Side-chain replacements in a minibinder against a MarR-type protein

The binder covers a mostly helical surface of an HTH marR-type domain-containing protein from Betaproteobacteria. Two stretches of this target, one near each end of its chain, form the site, mixing lysines and arginines with nonpolar and aromatic side chains.

Target sequence: MKPIKPFAYIRFLKYLNNLNRINPGKKIDVTEEQLLNKIILTASQGESLLVGDLISFSEIGSQATLHGRIKNLVAMGYVKLNEDKSDGRKKFVTPTAKAIKKYEHLSSCLEKSLRSS

Starting binder, 92 residues: SFRRFLKEQAEKAEGFPPEDNDLLMAFNHYIYVNLVPDDDEPVDPEQDRILREAVALAAQDPAVARQLIEALEKNGGDSDKVREIIKEIVAQ

This is the structural model for those sequences.
């Protein structure tokens, strides 16, 4: 059987797999990763993200499940919840420096994958 | 910055066999995400020196990178223990 050519994305997947080998604690699951991606993308646009809007993203899970996954991300240090000073029922979710560092290093891995032959 | 330093050192290791390069990138990720202080936090000069030396050694010698990765696989959930192990390996 001929091996699949190591396209840049295949090389990137190898970097991702090796990151999982030395996970320094509890791994984020697929749902948590999707939430974190949304949180990072929203922050990259300079926009605020309400917890209520995030858990209404029903394509990736029920509101109860998503709320629980957000709590896991807070506990792991990837996101922070901030209360609206005028309405304590409104909570915003923002990435921490730990999350930003994670995505910065993933970007470095992606760049390296593009250069490799 | 530490991020720039990591990128520069990873470029020096581009000649590593692919499997060793993958391990180096995983090591650099762990260091950057878990051990490097945020930009607005004070830097402990001794810890900064140790981390930079570990990154540089791993980028020069795949055997050092493997040794560091093996230590992280065993101890990666305990940052204080990992810092001590890195210090010991750098001191060899």
């Amino acid at each position: 059987m001929k091996p699949i050519k190591p396209f840049a994305y295949i090389r990137f997947l190898k970097y991702l797999n090796n990151l999982n080998r030395i996970n320094p604690g509890k791994k984020i699951d697929v749902t948590e990763e999707q939430l974190l991606n949304k949180i990072i993308l929203t922050a990259s646009q300079g926009e605020s993200l309400l917890v209520g809007d995030l858990i209404s993203f029903s394509e990736i899970g029920s509101q109860a499940t998503l709320h629980g996954r957000i709590k896991n991300l807070v506990a792991m240090g990837y996101v922070k919840l901030n209360e609206d000073k005028s309405d304590g029922r409104k909570k915003f979710v923002t990435p921490t420096a730990k999350a930003i560092k994670k995505y910065e290093h993933l970007s470095s891995c992606l760049e390296k994958s593009l250069r490799s032959s | 910055s530490f991020r720039r330093f990591l990128k520069e050192q990873a470029e020096k290791a581009e000649g590593f066999p692919p499997e060793d390069n993958d391990l180096l990138m995983a090591f650099n990720h762990y260091i950057y995400v878990n051990l490097v202080p945020d930009d607005d936090e004070p830097v402990d000069p001794e810890q900064d020196r140790i981390l930079r030396e570990a990154v540089a050694l791993a980028a020069q010698d795949p055997a050092v990178a493997r040794q560091l990765i093996e230590a992280l696989e065993k101890n990666g959930g305990d940052s204080d223990k990992v810092r001590e192990i890195i210090k010991e390996i750098v001191a060899q």

All structures and outcomes described here come from computation, and none from experiment. Each variant makes one replacement in the current lead, the best binder so far, and is compared with it.

1. Problem: What does M25->D, in binder helix 2, do to the starting design? Solution: The predicted effect is neutral, so methionine stays. Aspartate keeps the backbone hydrogen bond to target H105 but gives up packing on target Y15, C109 and K112, and binder H29 loses its backbone bond to H105. The contacts do not explain why this costs so little.

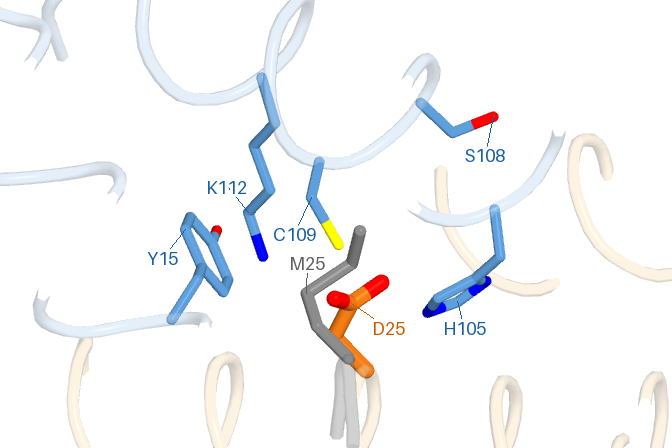
M25->D with target Y15, H105, C109 and K112, showing the old side chain in gray, the new in orange and the target in blue. These views use one predicted model apiece and draw its polar contacts as dashes; the discussion ignores those that don't recur across predictions.

2. Problem: How does H29->Y fare, one turn along the same helix? Solution: The prediction hardly moves, and the current lead stands. Tyrosine rests against target L19, K102 and H105 as histidine does, but the hydrogen bonds to H105 disappear, as does binder V33's contact with K102. Ring packing may matter more here than those bonds.

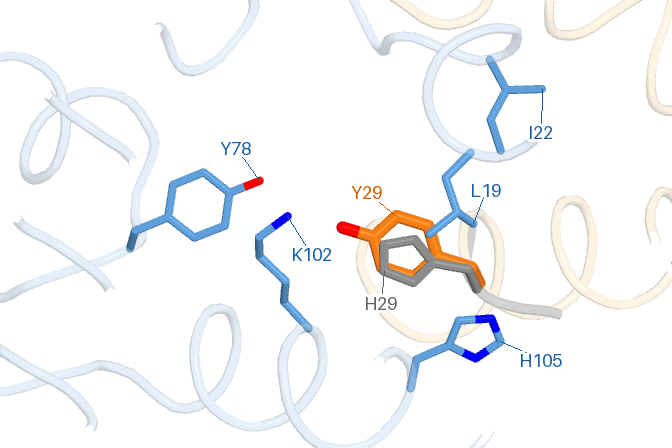
H29->Y among target L19, K102 and H105.

3. Problem: What follows from E73->W in binder helix 4? Solution: The predicted effect is negative. Glutamate lies against target R21 and I22 and forms a salt bridge with R21, whereas the tryptophan variant cannot be placed reliably. Trading a charge pair for a bulky neutral ring is a plausible cause.

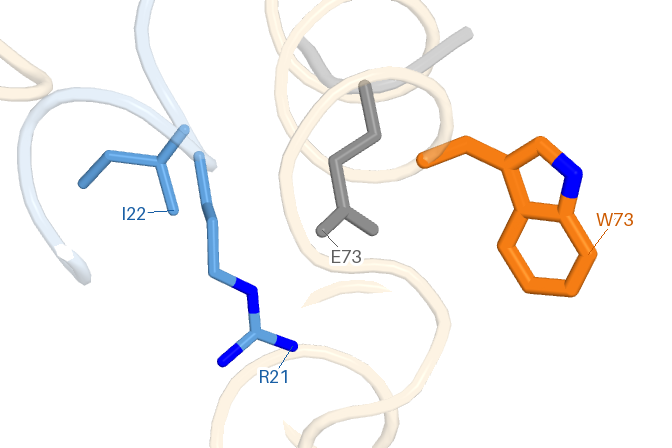
E73->W beside target R21 and I22.

4. Problem: Does N21->Q, a longer amide in binder helix 2, make a difference? Solution: Little change is predicted, and asparagine remains. It hydrogen-bonds to target K112, but the glutamine variant's placement is too uncertain to say whether that bond survives.

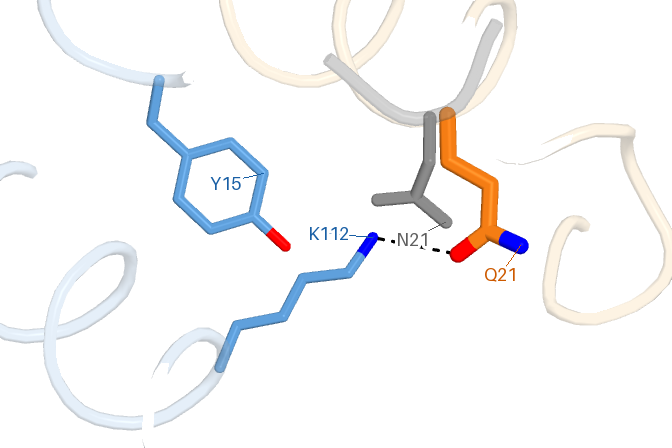
N21->Q near target Y15 and K112.

5. Problem: What about D22->Q at the next binder position? Solution: Here the predicted effect is positive, and this variant becomes the current lead. Aspartate packs only on target Y15, while glutamine also reaches target K14 and N18 and hydrogen-bonds to N18. Binder M25 gains packing on target H105 and S108. Glutamine's extra length and ability to donate a hydrogen bond probably suit this patch.

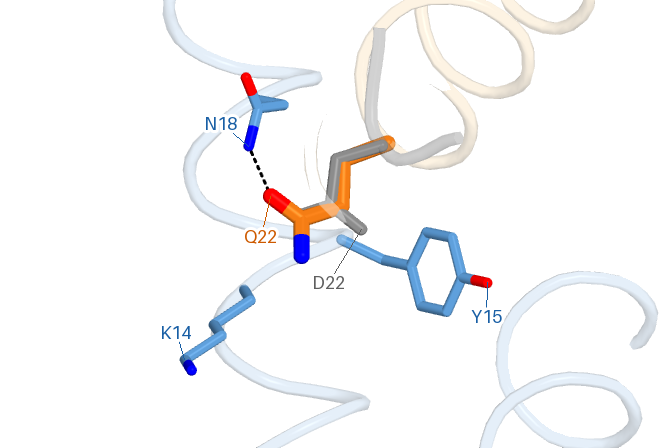
D22->Q with target K14, Y15 and N18.

6. Problem: How does a charge reversal, E11->K in binder helix 1, turn out? Solution: It is neutral in the prediction and is not kept. Neither side chain makes a lasting contact with the target, which likely explains the tolerance.

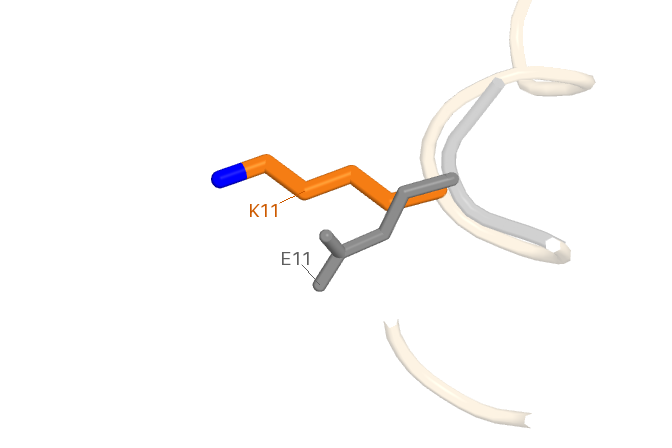
E11->K, with no target residue close enough to draw.

7. Problem: What happens with G76->Y in a binder loop? Solution: The predicted effect is strongly negative. Glycine only grazes target N23 and P24, and with tyrosine no dependable arrangement of the complex emerges. The ring may not fit, or the loop may need backbone angles that glycine adopts most easily.

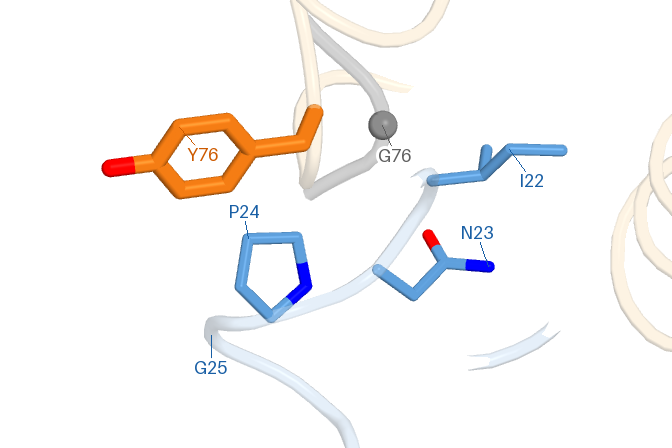
G76->Y beside target I22, N23, P24 and G25.

8. Problem: Where does V33->D, in binder helix 2, leave the design? Solution: A large negative effect is predicted. Valine nestles against target K98, K101 and K102, while the aspartate variant has no trustworthy placement. Lysine carries its charge at the tip of a hydrocarbon stem, and valine probably covers those stems, where a carboxylate would be costly to bury.

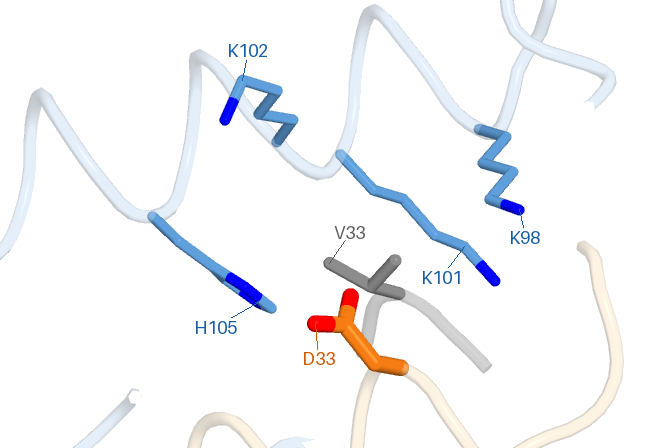
V33->D among target K98, K101, K102 and H105.

9. Problem: What comes of A10->L in binder helix 1? Solution: Its predicted effect is negative. Alanine just brushes target K112, and leucine packs against it. The added contact does not explain the decline, though leucine might restrict how the lysine can lie.

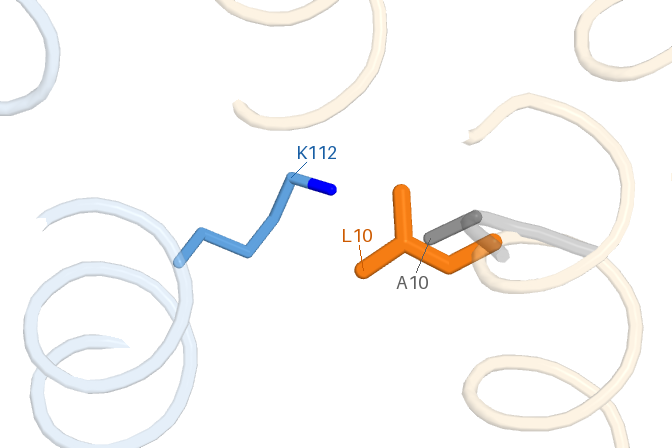
A10->L next to target K112.

10. Problem: How does binder helix 2 respond to H29->F? Solution: The predicted effect is negligible, so histidine is retained. Phenylalanine preserves the packing on target L19, K102 and H105 and the backbone hydrogen bond to H105, losing the side-chain bond. As with tyrosine, an aromatic ring seems sufficient.

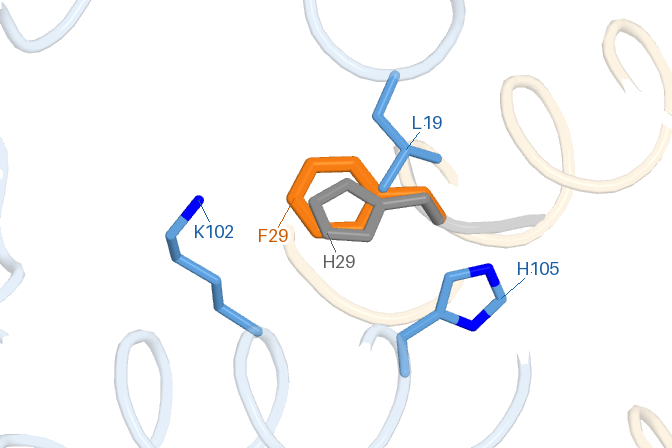
H29->F with target L19, K102 and H105.

11. Problem: What does E14->D, a shorter acid in a binder loop, bring? Solution: A positive predicted effect makes this the current lead. Glutamate forms a salt bridge with target R115, whereas aspartate pairs with both K112 and R115. The shorter side chain apparently holds its charge where both can reach it.

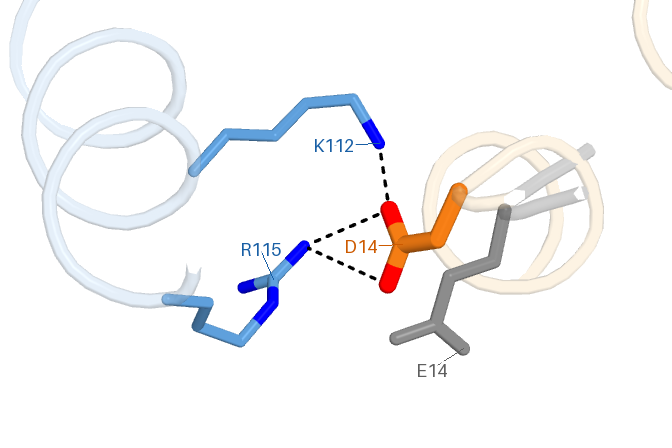
E14->D with target K112 and R115.

12. Problem: What is the result of F27->V in binder helix 2? Solution: The predicted effect is positive, and valine is carried forward. Phenylalanine has no persistent target contact, valine only skims target I22, and binder H29 loses its backbone hydrogen bond to target H105. These contacts leave the gain unexplained; it may arise within the binder's own fold.

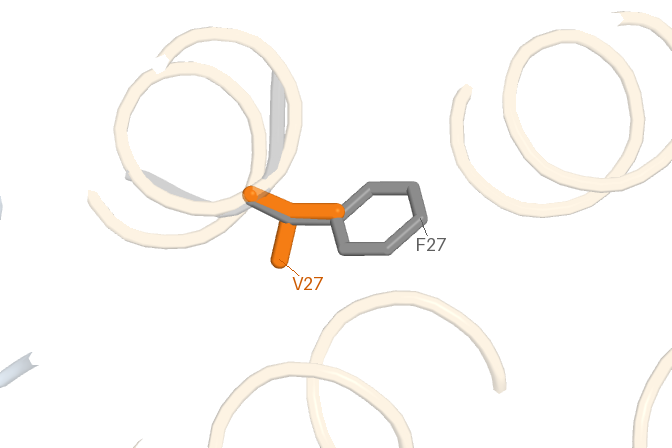
F27->V, shown without target residues.

13. Problem: How does D14->P play out in the binder loop? Solution: The effect is predicted to be sharply negative. Proline makes no stable target contact, so the salt bridges to target K112 and R115 vanish. Binder A10 also loses a backbone hydrogen bond to K112, although binder H29 regains its own to target H105. Lost charge pairing is a likely cause, perhaps compounded by proline's rigid backbone.

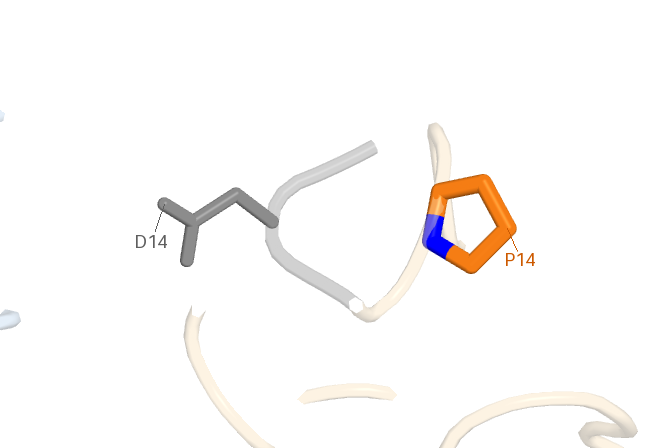
D14->P, with the old binder laid onto the new pose and no target residue drawn.

14. Problem: Does moving a side-chain branch, with L23->I in binder helix 2, matter? Solution: The prediction shows a positive effect, and isoleucine joins the current lead. Both isomers touch target N18 and R21 only lightly. Elsewhere, binder I69 gains packing on target R21, while binder N28 loses it on target H105. A small shift of the helices could be responsible, but the local contacts offer no explanation.

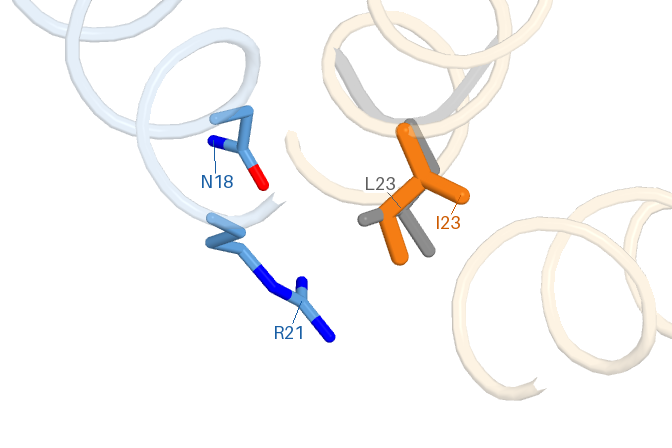
L23->I near target N18 and R21.

15. Problem: And the same exchange in binder helix 4, L72->I? Solution: This time the predicted effect is neutral, and leucine stays. Either residue sits against target I22. Binder N21, N28 and H29 gain packing on target K112, H105 and I22 respectively, while binder I69 loses it on I22, so the changes may offset one another.

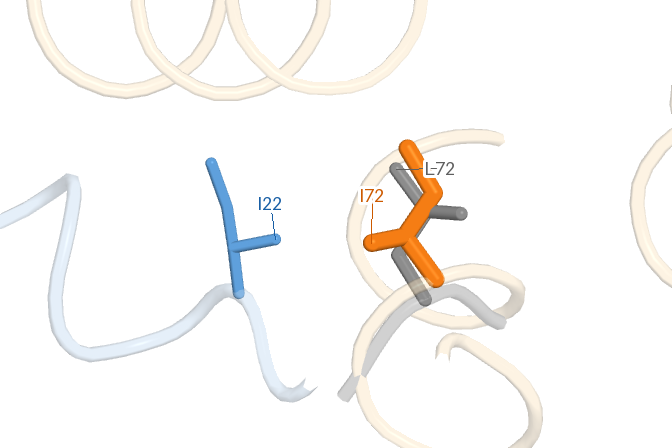
L72->I beside target I22.

16. Problem: What does N34->D do in binder helix 2? Solution: The prediction is essentially unchanged, and the current lead holds. Asparagine scarcely reaches target K98, whereas aspartate forms a salt bridge with it. A backbone hydrogen bond to target K101 passes from binder P37 to binder Y32. The new charge pair may only repay the cost of shedding water.

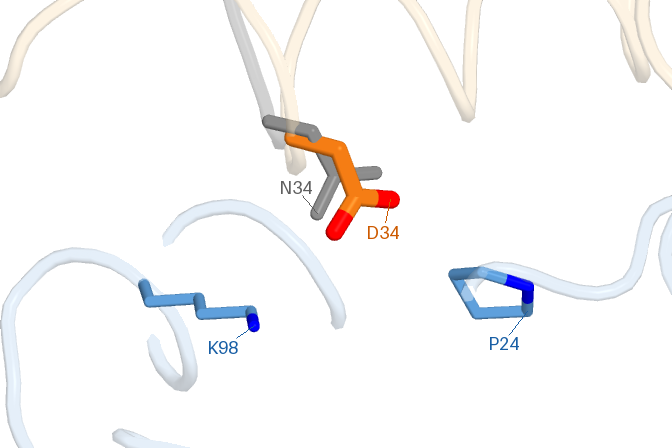
N34->D with target P24 and K98.

The best design overall is variant 14, which combines D22->Q, E14->D, F27->V and L23->I. It ranks far above the start, and its interface is predicted with confidence.

Final sequence: SFRRFLKEQAEKADGFPPEDNQILMAVNHYIYVNLVPDDDEPVDPEQDRILREAVALAAQDPAVARQLIEALEKNGGDSDKVREIIKEIVAQ

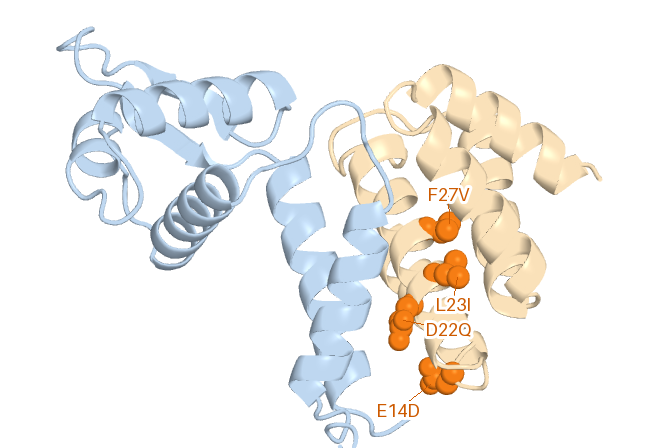
The whole final complex, with the target pale blue, the binder pale orange and side chains that differ from the start as orange spheres.

What does this target want from a binder? The predictions favor a helix that lays mostly uncharged side chains along the site. Binder Q22 supplies a long amide for target N18, position 29 accepts any of the three rings tried against target L19, K102 and H105, and nonpolar V33 meets the target's lysines. Binder M25 packs widely, although aspartate is tolerated there in the starting design. From helix 4, binder I69 and L72 cover target I22. Valine at binder position 27 and isoleucine at 23 are also preferred, for unclear reasons.

Around this center, the predictions favor well-placed acids: binder D14 for target K112 and R115, and binder E73 for target R21. An extra salt bridge from binder position 34 brings no clear gain. They disfavor aspartate at binder position 33, proline at 14, tryptophan at 73, and bulky replacements for the binder's small A10 and G76.